Target, a putative enzyme from Microbacterium: MAVASIVRFTFRPEVRDEIPALVDDMLRATRAFAGLERLDILLDDSDPDTWTLYEIWTDRASEDAYRAFRATPEGAIPRLGEVLAAPPILENFVIRD

Starting antibody Fv: VH: QVQLQESGPGLVKPSETLSLTCTVSGFSIKDYDLHWVRQAPGKGLEWLGVIEKKDFPFYNTPFTSRLTISVDTSKNQFSLKLSSVTAADTAVYYCARIDDDDDNHWGQGTLVTVSS VL: EIVLTQSPDFQSVTPKEKVTITCRASQSVGRLLHWYQQKPDQSPKLLIKHTSELASGIPSRFSGSGSGTDFTLTINSLEAEDAATYYCQQFFFFMLTFGQGTKLEIK

Predicted complex (target, then binder):
């Protein structure tokens, strides 16, 4: 069953100009990952350094595979730790029909 | 065969800098994220920080002003420096490769005592 | 910071009993959670990776379950050699945290 997740990134203000390109590069693999059905980027109206991803996955297993990929050296996003002010926040949801 | 081995002085005086080296074999440190973890006597595991494969360090919040993690890829080594130590920094210090799709690997640990 | 809270802190157990240890995360970590066993004067030893996968050489009496914020390590039919301290550890992002530990002793 399809599931949803929200991932919130808070970036360091000092690197704001670099963030759009970094996120585009990161999401290239994300958009191509098996089982991702939808990805929206939500920009906070009041905080330009907060970026929220709204994701829909075919099932929890597909999302789990993606998260596991990002935890490997090959899947890691090299500059992400450098530009974040705090760890990303992940929230998982089931979708009510 | 993957191995990590900590080395450095076992005794450090208060207010000085604790300095340790982790020597790695069986893999290239430039390909993995590498961690320092410590454990005070009778206490739990405390993550200190990581150096990402592109030599970018990230430190646990209480240590950001005192901790430096650095790498020497030519020697396949990475190191820890903790400045302004007190008795609270007495611990066994471990280096480790934790972020993996394989089993992770830990050094044997080295006890560092902070005492005058 | 992602805080992991284990329960219980300590448990005295009889061999062959089932033991359950819980770990609660302050935010979702998906399934990116490891369990470690540590015996006195030894390095931590990986038991369970990614919530439920047994690490190499780990006996099948160990199992892990959970997702998101609530995780469980189970020892089905405890052996005397399982007396140790157990830690959960999350790796959702490059910043790791450990639970405070659960010490198991044999009665």
């Amino acid at each position: 069953m399809a599931v949803a997740s929200i991932v919130r990134f808070t970036f360091r203000p000092e690197v704001r100009d670099e963030i759009p390109a970094l996120v585009d590069d990161m999401l290239r693999a994300t958009r191509a990952f098996a089982g991702l059905e939808r990805l929206d980027i939500l920009l906070d109206d009041s905080d330009p350094d907060t970026w929220t991803l709204y994701e829909i996955w075919t099932d929890r297993a597909s999302e789990d595979a993606y998260r596991a990929f990002r935890a490997t050296p090959e899947g890691a996003i090299p500059r992400l730790g450098e530009v974040l002010a705090a760890p990303p926040i992940l929230e998982n949801f089931v979708i009510r029909d | 065969q993957v191995q990590l081995q900590e080395s450095g002085p076992g005794l450090v005086k208060p207010s000085e800098t604790l300095s340790l080296t982790c020597t790695v074999s069986g893999f290239s440190i430039k390909d993995y994220d590498l961690h320092w973890v410590r454990q005070a006597p009778g206490k739990g595991l405390e993550w200190l920080g990581v150096i990402e494969k592109k030599d970018f360090p990230f430190y646990n919040t209480p240590f950001t002003s005192r901790l430096t993690i650095s790498v020497d890829t030519s020697k396949n080594q990475f190191s820890l420096k903790l400045s302004s130590v007190t008795a609270a920094d007495t611990a066994v210090y471990y280096c480790a490769r934790i972020d993996d799709d394989d089993d992770n690997h830990w050094g044997q640990g080295t006890l560092v005592t902070v005492s005058s | 910071e992602i805080v992991l809270t284990q329960s219980p802190d300590f448990q005295s157990v009889t061999p062959k009993e089932k033991v359950t240890i819980t770990c609660r995360a302050s935010q979702s970590v998906g399934r990116l959670l490891h369990w470690y066993q540590q015996k006195p004067d030894q390095s931590p030893k990986l038991l369970i990776k990614h919530t439920s996968e047994l690490a190499s050489g780990i006996p099948s009496r160990f199992s892990g379950s959970g997702s998101g914020t609530d995780f469980t390590l189970t020892i089905n039919s405890l052996e005397a050699e399982d007396a140790a301290t157990y830690y959960c550890q999350q790796f959702f992002f490059f910043m790791l945290t450990f639970g405070q530990g659960t010490k198991l002793e044999i009665k």

Every structure and binding effect described here was predicted by computation, not measured.

## Mutant 1: L:Phe94

The first mutation was L:phenylalanine 94 to serine, in CDR-L3. (H: and L: mark the antibody's heavy and light chains, each numbered sequentially; target residues have no prefix.) The phenylalanine ring rested against Gly81.

The mutant was predicted to bind more weakly than the starting design, which remained the template, the best design so far. Serine made no lasting target contact, neighboring L:Phe93 lost Gly81 and Leu84, and L:His50 lost Ala68. Glycine leaves the helix backbone exposed, and covering it from this position probably took a large side chain.

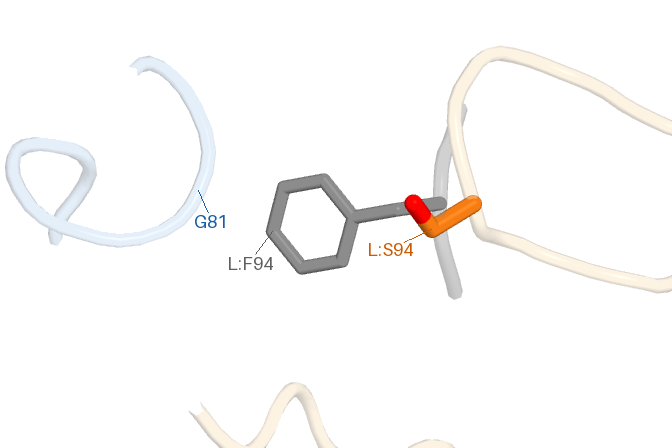
L:phenylalanine 94 to serine beside Gly81, with the old side chain gray, the new one orange and the target blue. Each close-up shows one of several predicted models, with close polar atoms joined by dashes; the description keeps to bonds found in a majority of the models.

## Mutant 2: H:Lys53

In CDR-H2, H:lysine 53 to proline replaced a residue that lay against Pro73 and hydrogen-bonded to its backbone. The mutation was predicted to destabilize the complex and was dropped. The mutant could not be placed reliably on the target, so its contacts were unknown. Proline cannot donate that hydrogen bond and may also have strained the loop.

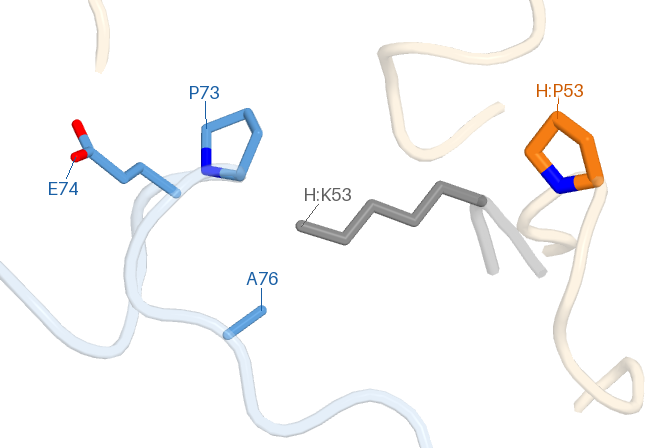
H:lysine 53 to proline, with the mutant overlaid on the template's pose near Pro73, Glu74 and Ala76.

## Mutant 3: H:Phe58

The mutation H:phenylalanine 58 to tyrosine added a hydroxyl to a CDR-H2 ring that only grazed Gly81. This mutant was a better predicted binder and became the template. Tyrosine settled against Gly81 and Glu82, suggesting that a more polar side chain sat more comfortably along this helix.

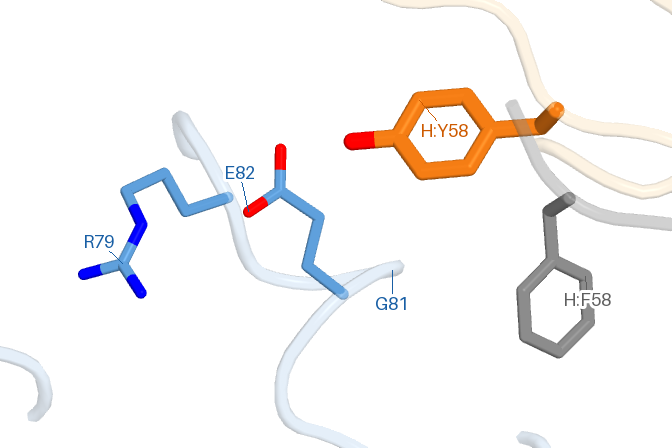
H:phenylalanine 58 to tyrosine, with Arg79, Gly81 and Glu82.

## Mutant 4: L:Phe92

Next came L:phenylalanine 92 to asparagine, at a CDR-L3 position that covered Pro88 and Leu90. The mutant scored far below the template and was set aside. No dependable model of its complex emerged. A small polar amide was probably a poor substitute for an aromatic ring on this hydrophobic patch.

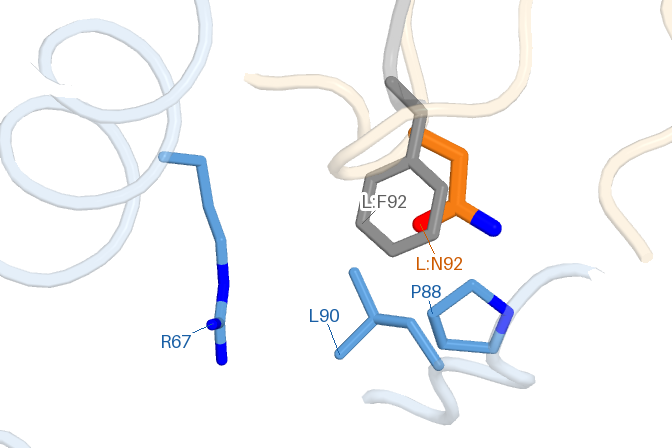
L:phenylalanine 92 to asparagine, with Arg67, Pro88 and Leu90.

## Mutant 5: H:Asp33

In CDR-H1, H:aspartate 33 to leucine removed a charged residue that touched Pro73. The mutation was predicted to stabilize the complex and was carried forward. Leucine merely brushed Ala71, so added contact did not explain the gain. The benefit may have come from no longer stripping water from a carboxylate beside a nonpolar proline.

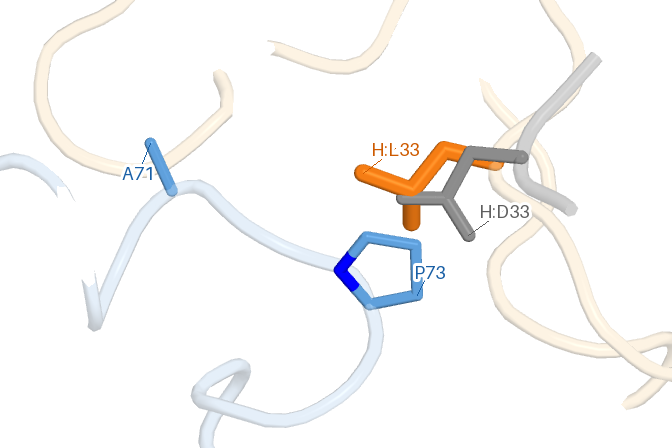
H:aspartate 33 to leucine, with Ala71 and Pro73.

## Mutant 6: H:Glu52

The mutation H:glutamate 52 to isoleucine changed a CDR-H2 residue in marginal contact with Ala76 and Ile77. The mutant was predicted to bind much more tightly and took over as the template.

Isoleucine lay against Pro78, and H:Leu33 now reached Pro73, although H:Phe56 lost contact with Arg79. Ala76, Ile77 and Pro78 offered no charged partner for glutamate. A branched hydrocarbon could probably be buried against them at much lower cost.

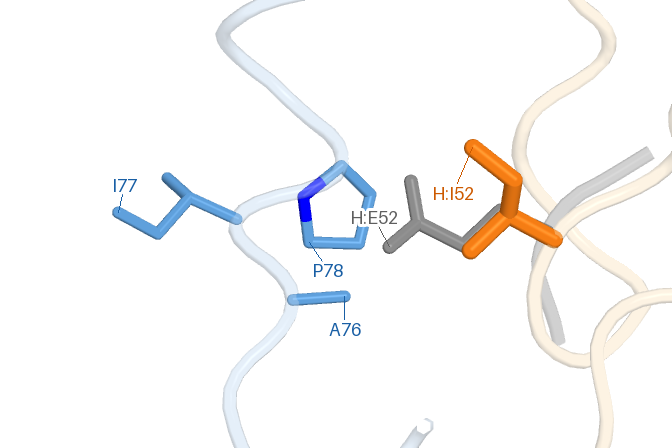
H:glutamate 52 to isoleucine, with Ala76, Ile77 and Pro78.

## Mutant 7: L:Ser28

With L:serine 28 to leucine, CDR-L1 gave up a small residue that touched Leu90 and hydrogen-bonded to Asn92. The result was a poorer predicted binder, and serine stayed.

Leucine contacted Leu90, Glu91 and Asn92, but the hydrogen bond was gone. L:Gln27 lost Ile89, and L:Phe93 lost Leu84 and Pro87. Contacts gained by H:Phe56 with Arg79 and by H:Asp100 with Ala71 apparently did not compensate. The extra bulk may have shifted the light chain on the target.

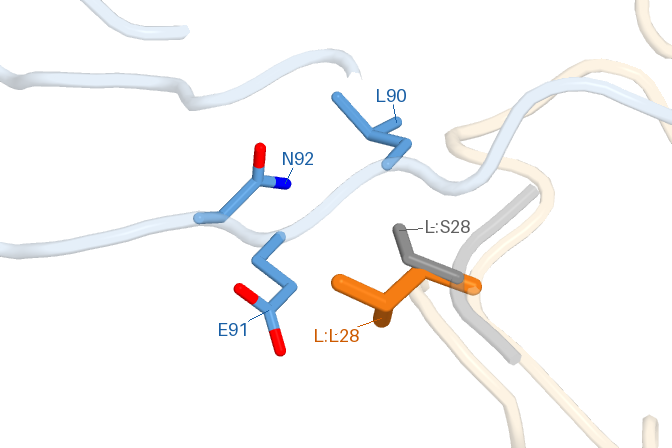
L:serine 28 to leucine, with Leu90, Glu91 and Asn92.

## Mutant 8: L:Ala55

The mutation L:alanine 55 to glutamate put a charge at a CDR-L2 position with no consistent target contact. It scored below the template and was not kept.

Glutamate did not engage the target either. Elsewhere, H:Asp100 and H:Phe56 gained contacts, while H:Leu33 left Pro73, L:Ser28 left Leu90, and L:Gln27 lost its hydrogen bond to the Pro88 backbone. The effect was presumably indirect, and the contacts did not establish its cause.

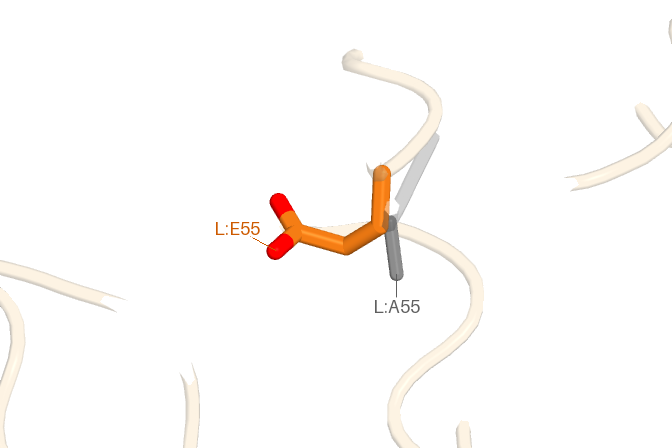
L:alanine 55 to glutamate, with no target residue near enough to draw.

## Mutant 9: L:Val29

In CDR-L1, L:valine 29 to isoleucine enlarged a side chain that just skimmed Leu90. Predicted binding was essentially unchanged, and the template kept valine. Isoleucine made the same faint contact, so its extra carbon seemed to add nothing to the interface.

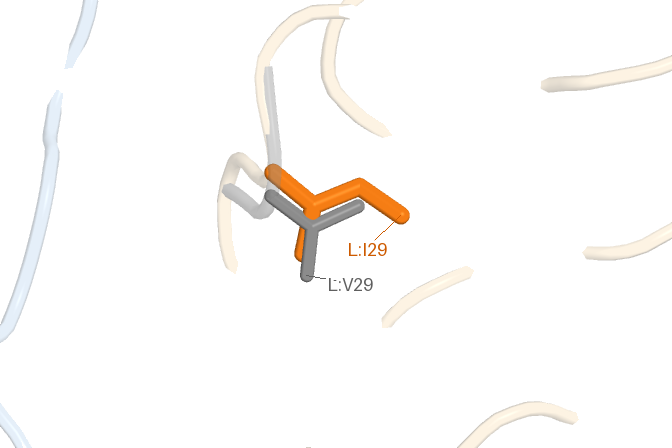
L:valine 29 to isoleucine, with no target residue within drawing range.

## Mutant 10: H:Phe56

The mutation H:phenylalanine 56 to tyrosine altered a CDR-H2 ring lying against Pro78 and Glu82. The mutant scored about level with the template and was not adopted. Tyrosine held the same partners, and H:Tyr32 picked up Pro73. The shared ring likely did the work, with the hydroxyl simply tolerated.

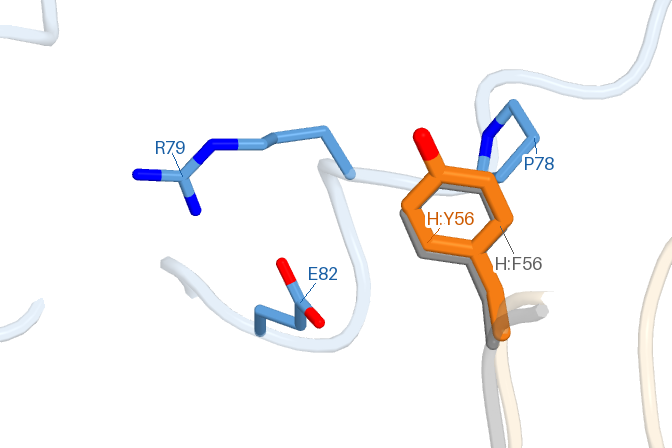
H:phenylalanine 56 to tyrosine, with Pro78, Arg79 and Glu82.

## Mutant 11: H:Ile98

In CDR-H3, H:isoleucine 98 to leucine reshaped a residue that had no stable contact with the target. The mutant was neither a better nor a poorer predicted binder, so isoleucine remained. Leucine also stayed off the target, though H:Tyr32 again met Pro73. A swap between isomers away from the contact surface probably changed too little to matter.

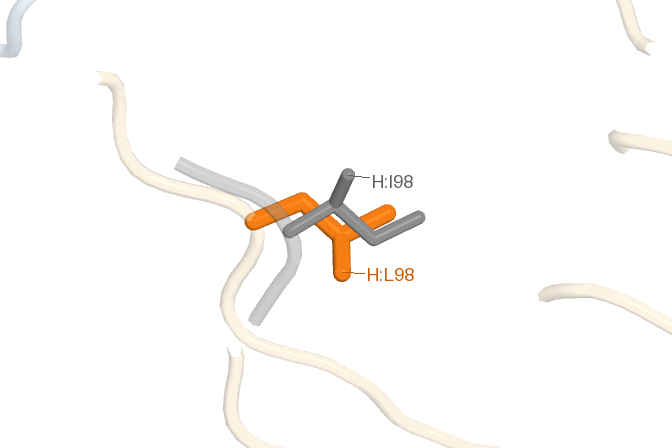
H:isoleucine 98 to leucine, with no target residue close enough to show.

## Mutant 12: L:Leu32

The mutation L:leucine 32 to glutamine introduced an amide where CDR-L1 leaned on Arg67 and Ala68. It was predicted to destabilize the complex, and the template stood.

Glutamine touched the same residues. H:Asp100 and H:Phe56 gained contacts, but H:Leu33 lost Pro73, and L:Gln27 lost both Ile89 and its hydrogen bond to Pro88. Leucine was probably the better match for the alanine methyl and the hydrocarbon stem of the arginine.

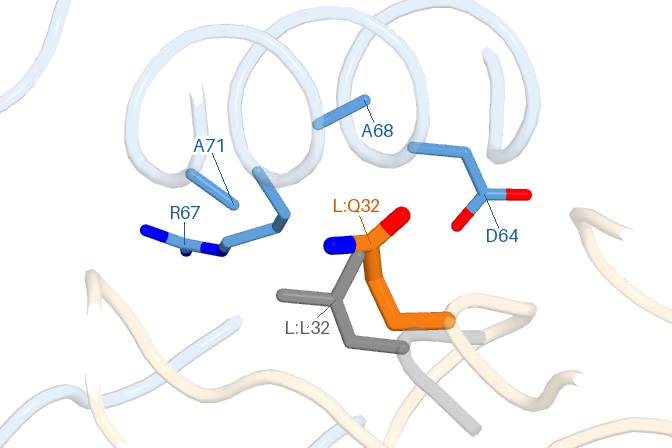
L:leucine 32 to glutamine, with Asp64, Arg67, Ala68 and Ala71.

## Mutant 13: H:Lys53

With H:lysine 53 to valine, a short branched residue replaced the lysine that still touched Pro73 and hydrogen-bonded to its backbone. This mutant was predicted to bind more weakly and was discarded.

Valine found no steady partner, H:Ile52 lost Pro78, and L:Phe93 lost Pro87. New contacts elsewhere included a hydrogen bond from H:Tyr58 to the Ile77 backbone. Together, the proline and valine results suggested that this position relied on lysine's reach and its ability to donate a hydrogen bond.

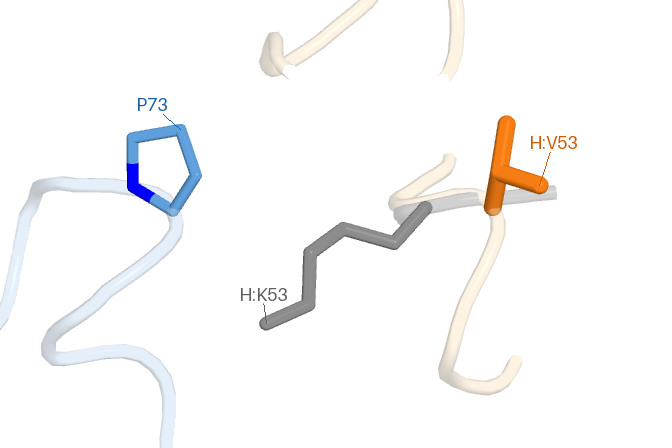
H:lysine 53 to valine, with Pro73.

## Mutant 14: L:Gly30

The mutation L:glycine 30 to glutamate added a side chain where CDR-L1 made only glancing contact with Leu90. The mutant was a poorer predicted binder, so glycine was retained.

Glutamate touched Glu63, Arg67, Leu90 and Asn92, forming a salt bridge with Arg67 and a hydrogen bond to Asn92. However, it also sat close to the negative charges of Glu63 and Asp64, and L:Gln27 lost Ile89. Repulsion, perhaps with the loss of glycine's backbone freedom, likely outweighed the new interactions.

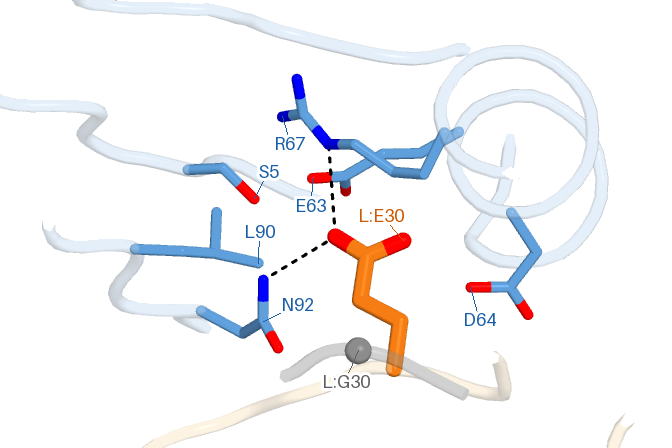
L:glycine 30 to glutamate, with Ser5, Glu63, Asp64, Arg67, Leu90 and Asn92.

## Mutant 15: H:Asn104

In CDR-H3, H:asparagine 104 to aspartate charged a position that had no persistent target contact. Weaker binding was predicted, and the mutation was left out. Aspartate likewise stayed clear of the target. L:Phe93 traded Leu84 and Pro87 for Phe9, while H:Tyr32 gained Pro73 and H:Phe56 gained Arg79. Nothing at the mutated position itself explained the result.

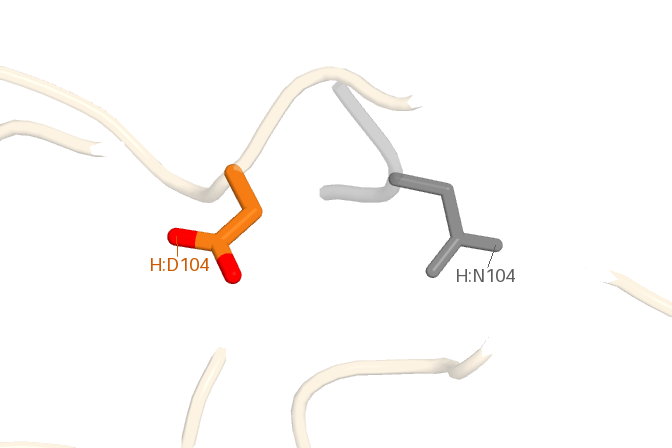
H:asparagine 104 to aspartate, with the template overlaid on the mutant's pose and no target residue near enough to draw.

## Mutant 16: H:Tyr58

The mutation H:tyrosine 58 to threonine removed a ring that, in this template, rested on Gly81. Predicted binding hardly moved, and tyrosine was kept.

Threonine preserved the Gly81 contact. H:Phe56 gained Arg79, and L:Phe93 shifted from Leu84 and Pro87 to Phe9 and Ile77. The ring therefore seemed dispensable. Tyrosine and threonine share a hydroxyl that the original phenylalanine lacked, so modest polarity beside Gly81 may have mattered more than size.

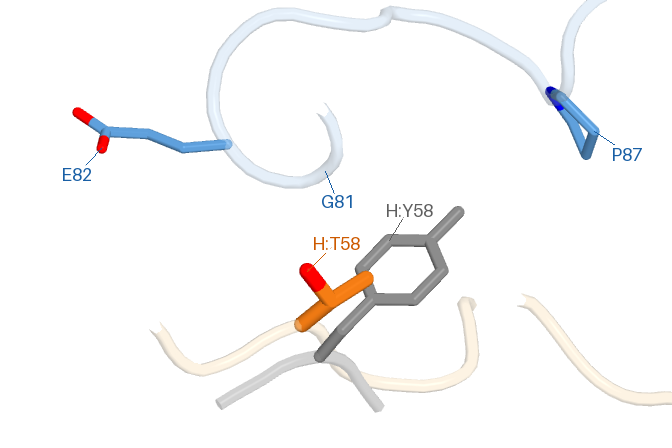
H:tyrosine 58 to threonine, with Gly81, Glu82 and Pro87.

## What the predictions favored

The best design overall was mutant 6: VH: QVQLQESGPGLVKPSETLSLTCTVSGFSIKDYLLHWVRQAPGKGLEWLGVIIKKDFPYYNTPFTSRLTISVDTSKNQFSLKLSSVTAADTAVYYCARIDDDDDNHWGQGTLVTVSS VL: EIVLTQSPDFQSVTPKEKVTITCRASQSVGRLLHWYQQKPDQSPKLLIKHTSELASGIPSRFSGSGSGTDFTLTINSLEAEDAATYYCQQFFFFMLTFGQGTKLEIK

It combined H:phenylalanine 58 to tyrosine, H:aspartate 33 to leucine and H:glutamate 52 to isoleucine. It scored far above the starting design, and its interface was modelled with confidence.

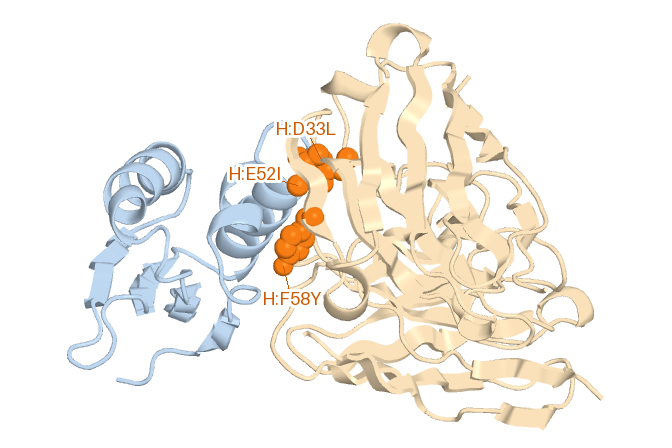
The whole final complex, with the target pale blue, the binder pale orange and the side chains that differ from the start as orange spheres.

On the heavy chain, the predictions favored hydrophobic over acidic residues facing Pro73 and Pro78, with H:Ile52 giving the largest gain and H:Leu33 a further one. Beside them, H:Lys53 supplied a long hydrogen-bond donor to the Pro73 backbone. Either phenylalanine or tyrosine suited H:56, against Pro78 and Glu82, and either tyrosine or threonine suited H:58, against Gly81.

On the light chain, they favored keeping large nonpolar side chains: above all L:Phe92 on Pro88 and Leu90, but also L:Phe94 on Ala76, Ile77, Pro78 and Gly81, and L:Leu32 on Arg67 and Ala68. Small residues were preferred near Leu90, namely L:Gly30 and L:Ser28, the latter hydrogen-bonded to Asn92. L:Gln27, L:Phe91, L:Phe93, L:Met95, H:Asp99 and the salt bridge from L:Arg31 to Asp64 also formed part of the modelled interface, but were never varied.

The predictions disfavored polar replacements at the light chain's nonpolar contacts, valine or proline at H:53, and leucine's bulk at L:28. They also went against every added negative charge, whether beside Glu63 and Asp64 at L:30 or away from the target at L:55 and H:104.